Engineer: The target is an ESAT-6-like protein from Eubacteriales: MAQGKIVVETSRLDSTAAQVERLADQYQSEYGSLFGTVRDLQNAWSGEDNVAFTNQIEGFRNDFQKMERLMRDYAAYLRKVAESYRTTQDNVAAKAKTLSQGS

The starting binder is a nanobody: QVQLQESGGGLVEAGGSLRLSCLGSGLISGIVIRGWFRQAPGKEREFVASIWTGVSITNYADSVKGRFTISRDNAKNTVYLQMSSLKPEDTAVYYCAGMDLSKNEVWGQGTQVTVSS

How does it sit on the target?

Analyst: It has no reliably predicted position. All structures and binding effects here are computed, and none has been tested experimentally. Numbering runs sequentially along each chain, with no antibody scheme. Every replacement is in the binder, and each mutant is built from and compared with the incumbent, the best design so far.

Engineer: How does glycine 35 to arginine, in CDR1, compare with the start?

Analyst: It is predicted to bind more weakly. Neither design docks convincingly, so contacts can't explain why. The start stays.

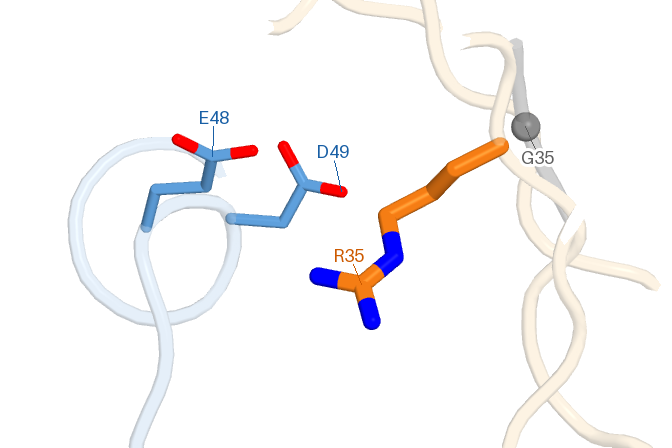
Glycine 35 to arginine near target Glu48 and Asp49, with the old binder overlaid on the new pose; close-ups show old side chains gray, new ones orange and target residues blue. Only one of the repeated predictions is pictured each time, with dashes for its possible hydrogen bonds; the text counts only contacts that most of the models share.

Engineer: Does glutamate 105 to proline, in CDR3, improve or worsen binding?

Analyst: It worsens predicted binding. Proline removes a charge and restricts the backbone, but with both placements uncertain, the cause is unclear.

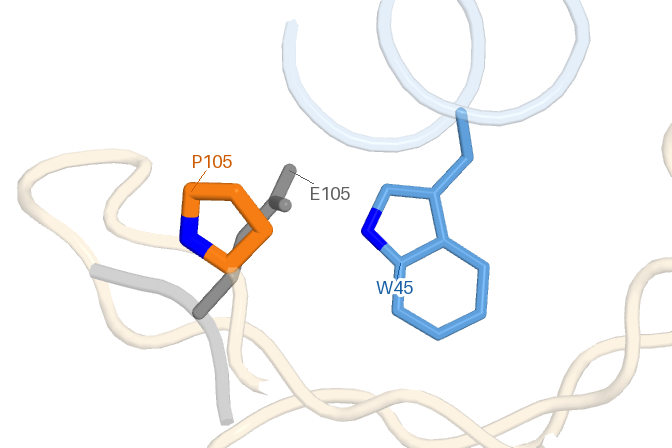
Glutamate 105 to proline, with target Trp45.

Engineer: What's the likely effect of isoleucine 33 to phenylalanine, in CDR1, with serine 50 to proline, in CDR2?

Analyst: Likely a loss in binding. There is still no dependable interface to interpret, and the replacements can't be judged separately.

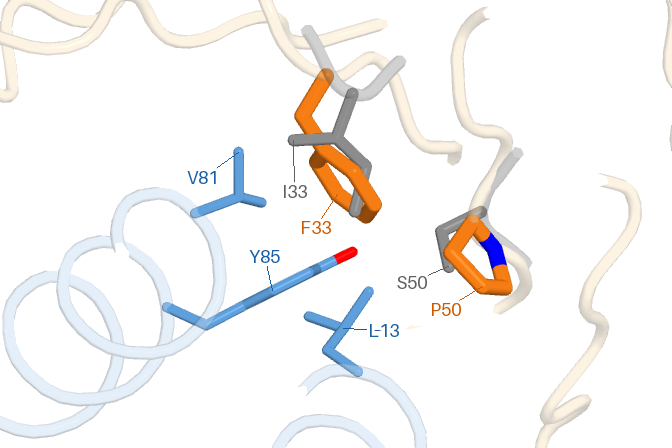
Isoleucine 33 to phenylalanine and serine 50 to proline, with target Leu13, Val81 and Tyr85 and the old binder overlaid on the new pose.

Engineer: Is tryptophan 52 to phenylalanine, in CDR2, expected to enhance or reduce affinity?

Analyst: It is expected to enhance it, and becomes the incumbent. A credible pose appears, with binder Phe52 against target Val38 and Leu41, on a helix, and Gln42, in the following loop. The smaller ring may fit this largely hydrophobic patch better than tryptophan does.

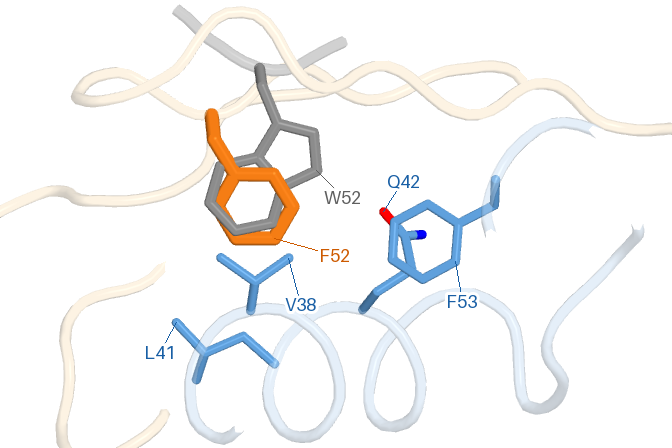
Tryptophan 52 to phenylalanine, with target Val38, Leu41, Gln42 and Phe53.

Engineer: How does serine 50 to methionine compare with that incumbent?

Analyst: Modelled binding is weaker, so serine stays. Binder Ser50 hydrogen-bonds to target Gln42 and rests against Trp45, whereas the mutant's placement is uncertain. Methionine lacks the hydroxyl, which may matter in this particular arrangement.

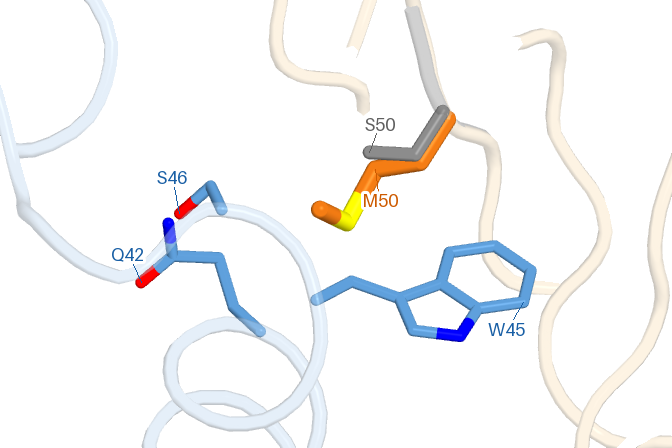
Serine 50 to methionine, with target Gln42, Trp45 and Ser46.

Engineer: Does glycine 54 to phenylalanine, in CDR2, help or hurt?

Analyst: Neither; the prediction looks neutral, and the incumbent stays. Binder Gly54 has no consistent partner, while the new ring meets target Leu34 and Val38. However, binder Phe52 loses touch with target Gln42, perhaps offsetting the added packing.

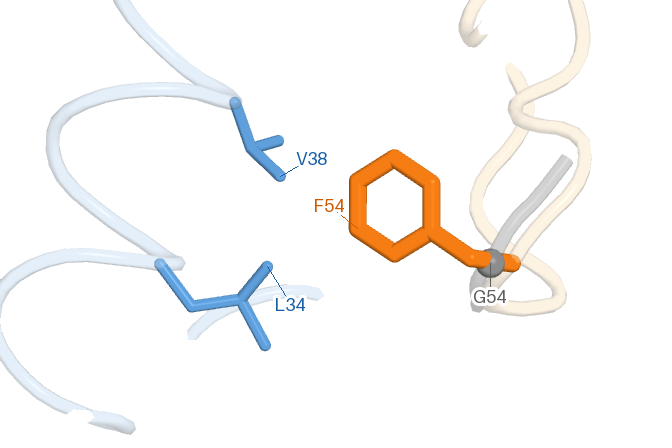
Glycine 54 to phenylalanine, with target Leu34 and Val38.

Engineer: What's the likely effect of glycine 35 to leucine with asparagine 59 to threonine, in CDR2?

Analyst: Likely a large loss in binding. In the incumbent, binder Gly35 grazes target Trp45, while binder Asn59 lies against target Gln42 and Phe53 and hydrogen-bonds to Asn50. The mutant has no settled pose. Leucine could crowd the tryptophan, or threonine could be too short for that bond.

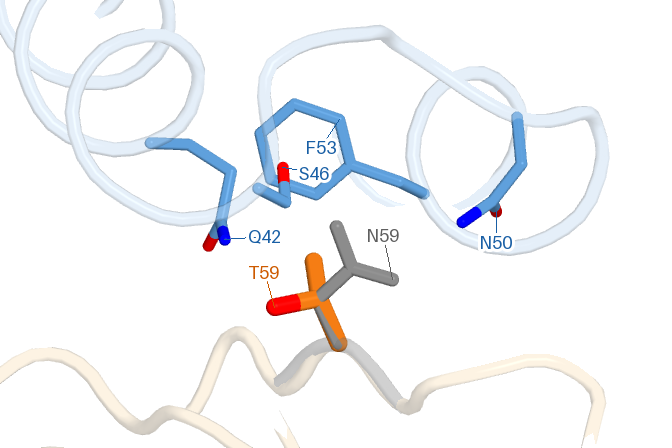
Asparagine 59 to threonine, with target Gln42, Ser46, Asn50 and Phe53 and the mutant overlaid on the earlier pose.

Engineer: What is expected of glycine 35 to arginine with valine 55 to isoleucine, in CDR2?

Analyst: They are expected to reduce affinity sharply. Binder Gly35 and Val55 only brush target Trp45 and Leu34, respectively, yet the mutant no longer docks reliably. Every mutant so far with a side chain at 35 fares worse, hinting at limited room, though this pair alone can't assign blame.

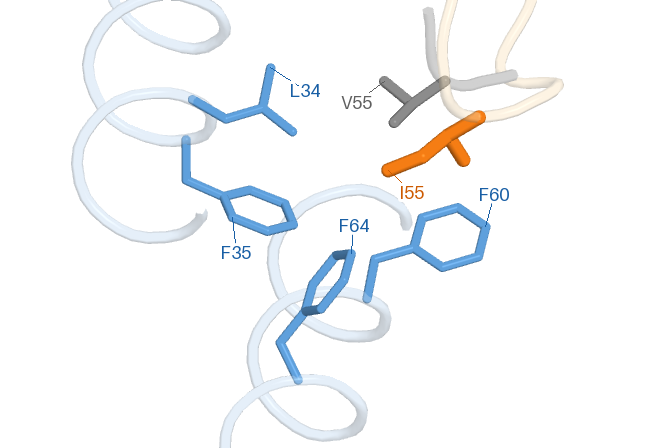
Valine 55 to isoleucine, with target Leu34, Phe35, Phe60 and Phe64.

Engineer: How does a mutant with isoleucine 33 to glutamate, methionine 99 to valine and lysine 103 to asparagine compare?

Analyst: It is predicted to bind far more weakly, with no clear pose. In the incumbent, binder Ile33 and CDR3's Met99 both contact target Leu41 and Trp45. Binder Lys103, also in CDR3, forms a salt bridge with target Asp40 and leans on Leu41 and Ala44. The trio gives up nonpolar surface and a charge pair together, so no single cause stands out.

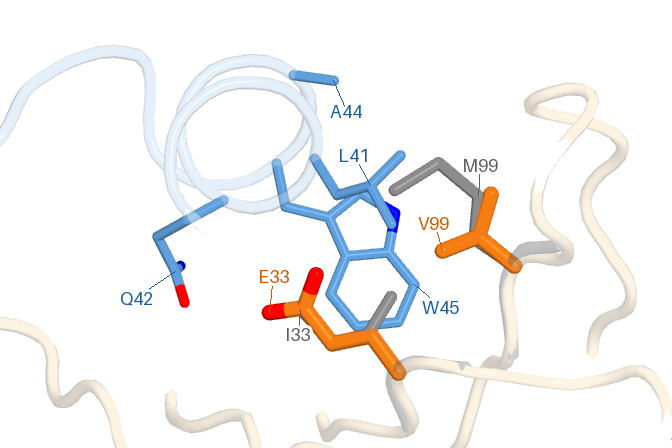
Isoleucine 33 to glutamate and methionine 99 to valine, with target Leu41, Gln42, Ala44 and Trp45 and the mutant overlaid on the earlier pose.

Engineer: Does valine 55 to isoleucine alone improve or worsen binding?

Analyst: It improves predicted binding and is carried forward. Where valine just skims target Leu34, isoleucine reaches target Phe60 and Phe64, although binder Phe52 loses its contact with target Gln42. The extra carbon plausibly helps cover these helical aromatics. This also points to Arg35 as the liability in the earlier pair.

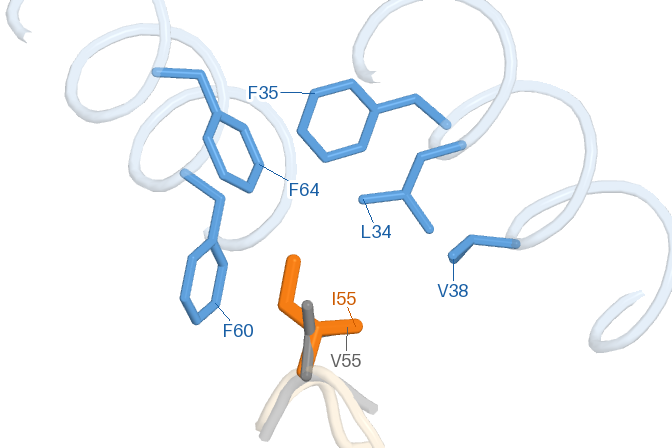
Valine 55 to isoleucine, with target Leu34, Phe35, Val38, Phe60 and Phe64.

Engineer: What's the likely effect of isoleucine 33 to lysine, glycine 54 to phenylalanine and serine 56 to tryptophan?

Analyst: Likely a gain in binding, and all three enter the incumbent. Binder Ile33 lies against target Gln42 and Trp45. Lysine keeps the Trp45 contact and adds a salt bridge to target Glu48 and a hydrogen bond to Leu41's backbone, using both its hydrocarbon stem and its charged tip. Binder Phe54 covers target Leu34, Thr37 and Val38, which glycine does not. Binder Trp56, like serine, hardly meets target Gln56 and Phe60.

Nearby, binder Ser50 switches its hydrogen bond from target Gln42 to Glu48, and framework Phe47 shifts from target Ser46 to Gly47 and Glu48. The credit belongs to the combination, especially as Phe54 alone looks neutral in an earlier background.

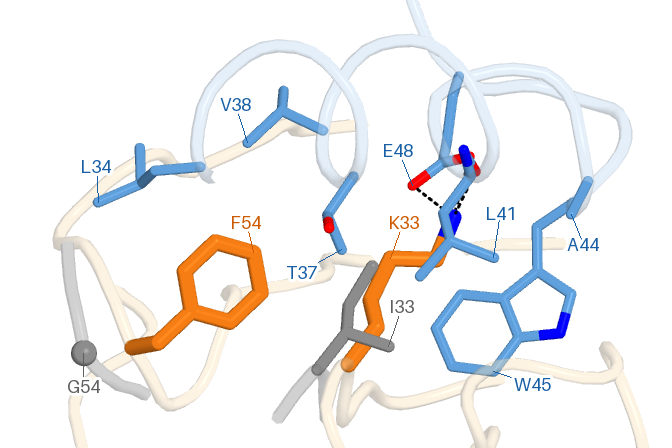
Isoleucine 33 to lysine and glycine 54 to phenylalanine, with target Leu34, Thr37, Val38, Leu41, Trp45 and Glu48.

Engineer: Are phenylalanine 54 to isoleucine and asparagine 59 to lysine expected to raise or lower affinity?

Analyst: They are expected to lower it, so neither is kept. Binder Ile54 retains only target Leu34. Binder Asn59 sits against target Glu48, Asp49 and Phe53 and hydrogen-bonds to Asp49's backbone; lysine instead bonds to target Ser46 and Glu48's backbone. Binder Lys33 and Ser50 also lose their links to target Glu48. Despite the nearby acids, the added positive charge seems to rearrange the network without forming a salt bridge, though reduced packing could also explain the loss.

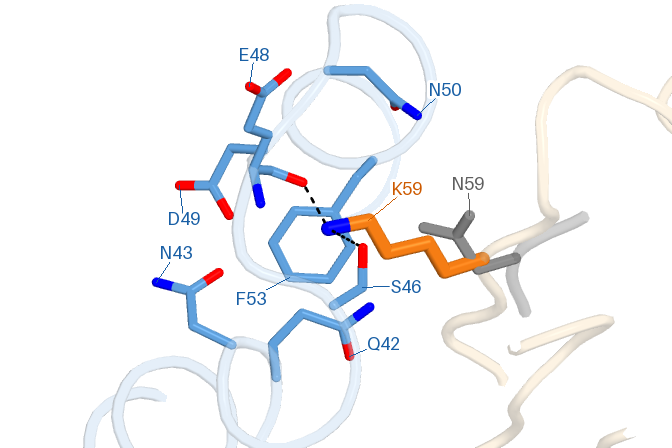
Asparagine 59 to lysine, with target Ser46, Glu48, Asp49 and Phe53.

Engineer: How does serine 50 to methionine with aspartate 100 to asparagine, in CDR3, compare?

Analyst: It binds more tightly in the prediction and becomes the incumbent. Binder Met50 gives up serine's hydrogen bond to target Glu48, keeps Trp45 and reaches Phe53. Binder residue 100 only grazes target Leu41 either way, and binder Lys103 loses contact with target Ala44.

Methionine's flexible, nonpolar chain suits two aromatic neighbors, and serine's bond may be more dispensable now that binder Lys33 engages target Glu48. That could explain the contrast with the earlier Met50 mutant, but removing the charge at 100 may contribute too.

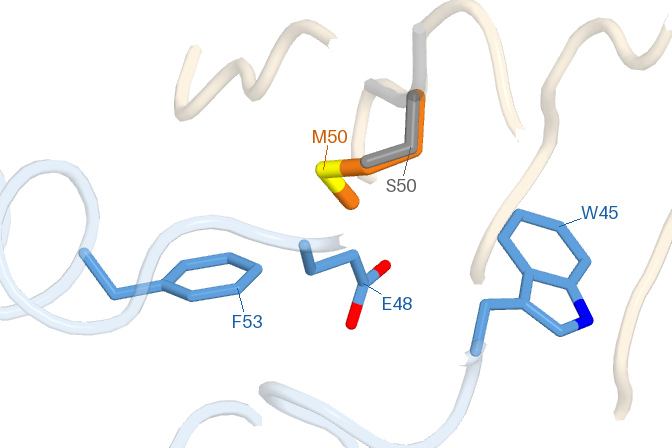
Serine 50 to methionine, with target Trp45, Glu48 and Phe53.

Engineer: Does isoleucine 55 to aspartate improve or worsen binding?

Analyst: It greatly worsens predicted binding. Binder Ile55 nestles against target Leu34 and Phe60 in the incumbent, while the mutant has no trustworthy placement. Burying a carboxylate among these hydrophobic residues would probably cost its hydration with little in return.

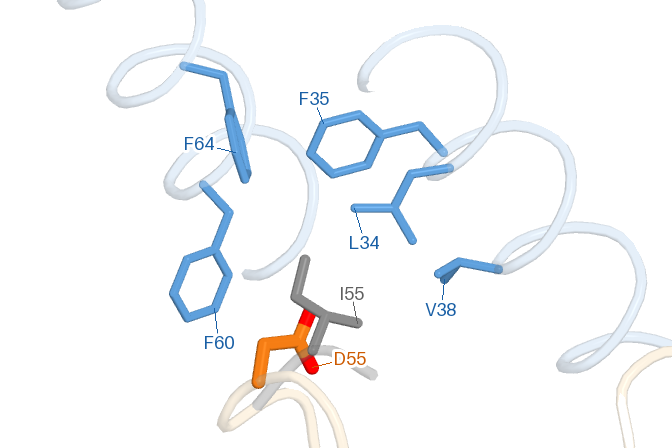
Isoleucine 55 to aspartate, with target Leu34, Phe35, Val38, Phe60 and Phe64.

Engineer: What's the likely effect of valine 32 to isoleucine, glycine 98 to tryptophan and leucine 101 to glycine?

Analyst: Likely a large loss in binding, and the pose becomes uncertain. In CDR1, binder Val32 contacts target Leu41. In CDR3, Gly98 brushes target Trp45, and Leu101 skims target Thr37 and Leu41. Tryptophan may not fit at 98, or glycine may loosen the loop; the trio doesn't distinguish these possibilities.

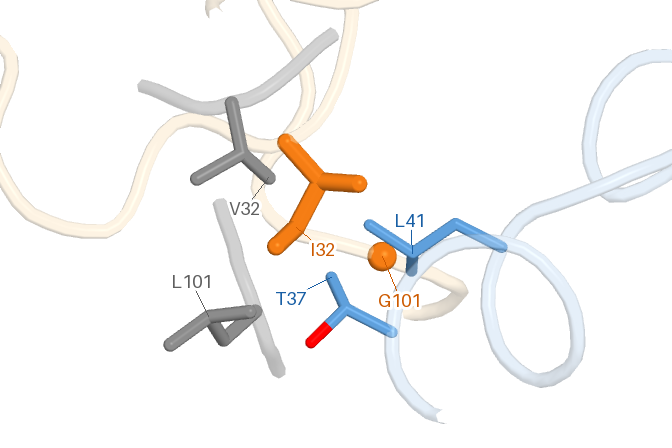
Valine 32 to isoleucine and leucine 101 to glycine, with target Thr37 and Leu41 and the mutant overlaid on the earlier pose.

Engineer: What is expected of methionine 50 to phenylalanine, phenylalanine 52 to proline and phenylalanine 54 to glutamine?

Analyst: They are expected to reduce affinity greatly, with no convincing dock. Binder Met50 spans target Trp45 and Phe53, while binder Phe52 and Phe54 together cover target Leu34, Thr37, Val38 and Leu41. Losing both rings plausibly strips that cover, and proline may distort CDR2. Phe50 can't be judged separately.

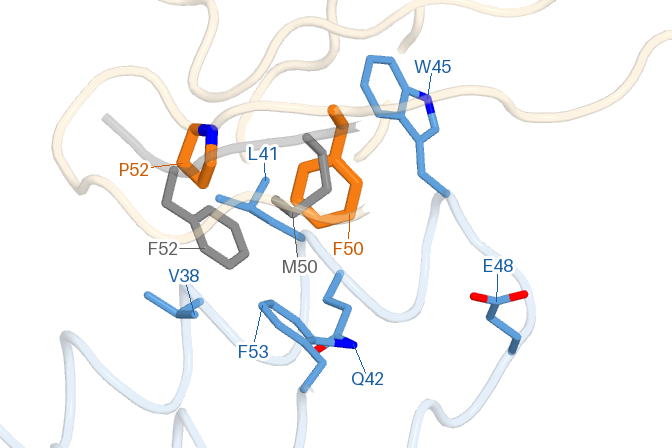
Methionine 50 to phenylalanine and phenylalanine 52 to proline, with target Val38, Leu41, Trp45 and Phe53.

Engineer: How does phenylalanine 54 to serine with alanine 97 to glycine, in CDR3, compare?

Analyst: Computed binding is weaker, so the incumbent stands. Binder Ser54 scarcely reaches target Leu34 and leaves Thr37 and Val38. Binder Gly97 only brushes target Trp45, which alanine's methyl contacts properly. Binder Lys103 also loses its hydrogen bond to target Asp40's backbone. Fresh contacts from binder Ile55 to target Phe35 and binder Leu101 to target Thr37 apparently don't compensate.

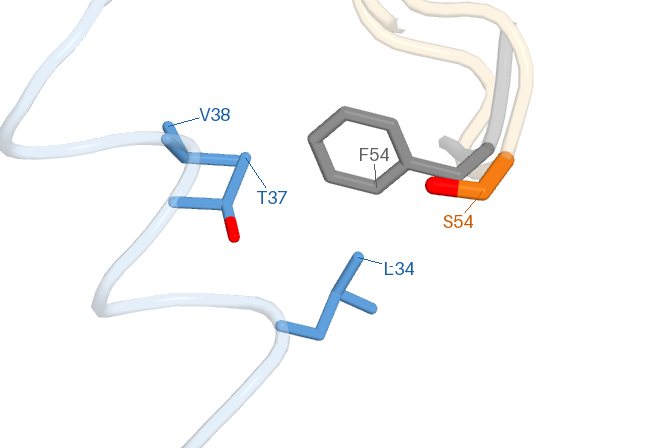
Phenylalanine 54 to serine, with target Leu34, Thr37 and Val38.

Engineer: Do phenylalanine 54 to valine, isoleucine 55 to valine and asparagine 59 to tyrosine help or hurt?

Analyst: They hurt predicted binding badly and are dropped. Binder Val54 keeps only target Leu34, and binder Val55 loses target Phe60, merely grazing Leu34 and Val38. Binder Tyr59 adds contact with target Ala52 but lacks asparagine's hydrogen bond to Asp49's backbone. Framework Lys65 loses its salt bridge to target Asp49, and binder Lys103 its bond to target Asp40. Thinner packing and lost polar links probably both matter.

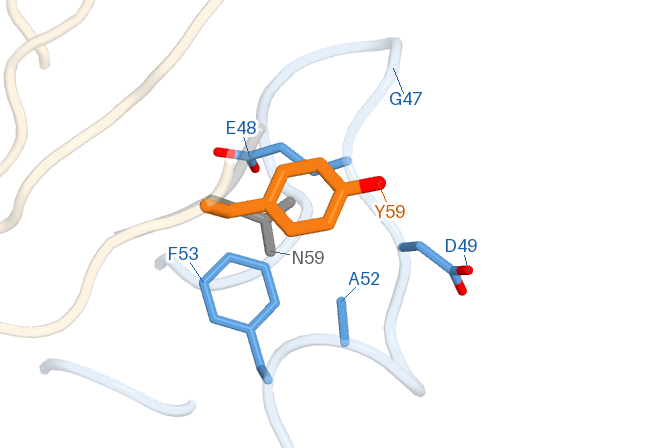
Asparagine 59 to tyrosine, with target Gly47, Glu48, Asp49, Ala52 and Phe53.

Engineer: Which design comes out best overall?

Analyst: The incumbent carrying Lys33, Met50, Phe52, Phe54, Ile55, Trp56 and Asn100. It has a confidently modelled interface and is predicted to bind far better than the start.

Its sequence is: QVQLQESGGGLVEAGGSLRLSCLGSGLISGIVKRGWFRQAPGKEREFVAMIFTFIWITNYADSVKGRFTISRDNAKNTVYLQMSSLKPEDTAVYYCAGMNLSKNEVWGQGTQVTVSS

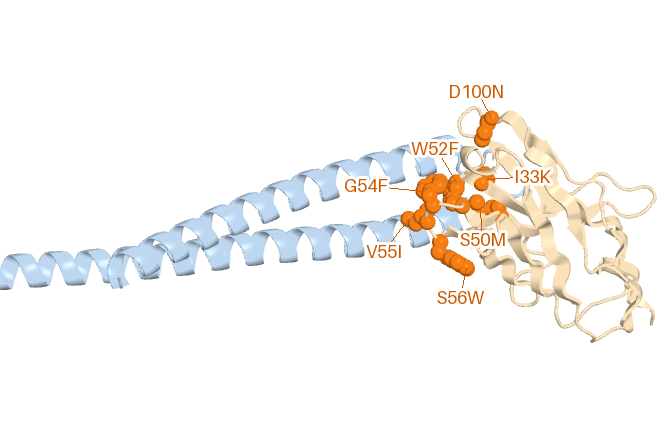
The final complex, with the target pale blue, the binder pale orange and side chains that differ from the start as orange spheres.

Engineer: What does this target want from a binder?

Analyst: The predictions favor hydrophobic cover from CDR2 across its helices. Binder Phe52 takes target Val38 and Leu41, and binder Ile55 takes target Leu34 and Phe60; each is supported by a single replacement. Binder Phe54 extends that cover, and binder Ile57 contacts target Val38, Phe53 and Phe60, though it is never varied.

In the target's loop, Trp45 is surrounded by binder Lys33, Phe37, Phe47, Met50, Ala97 and Met99, mostly nonpolar partners. Polar links complete the interface: binder Lys33 to target Glu48, binder Asn59 and Lys65 to target Asp49, and binder Lys103 to target Asp40's backbone.

The predictions disfavor arginine at 35, aspartate at 55 and a return to tryptophan at 52. From combined replacements, they also caution against leucine at 35, bulk at 98, shrinking Phe54 and exchanging Asn59. Methionine at 50 is favored only in the later background, alongside Asn100.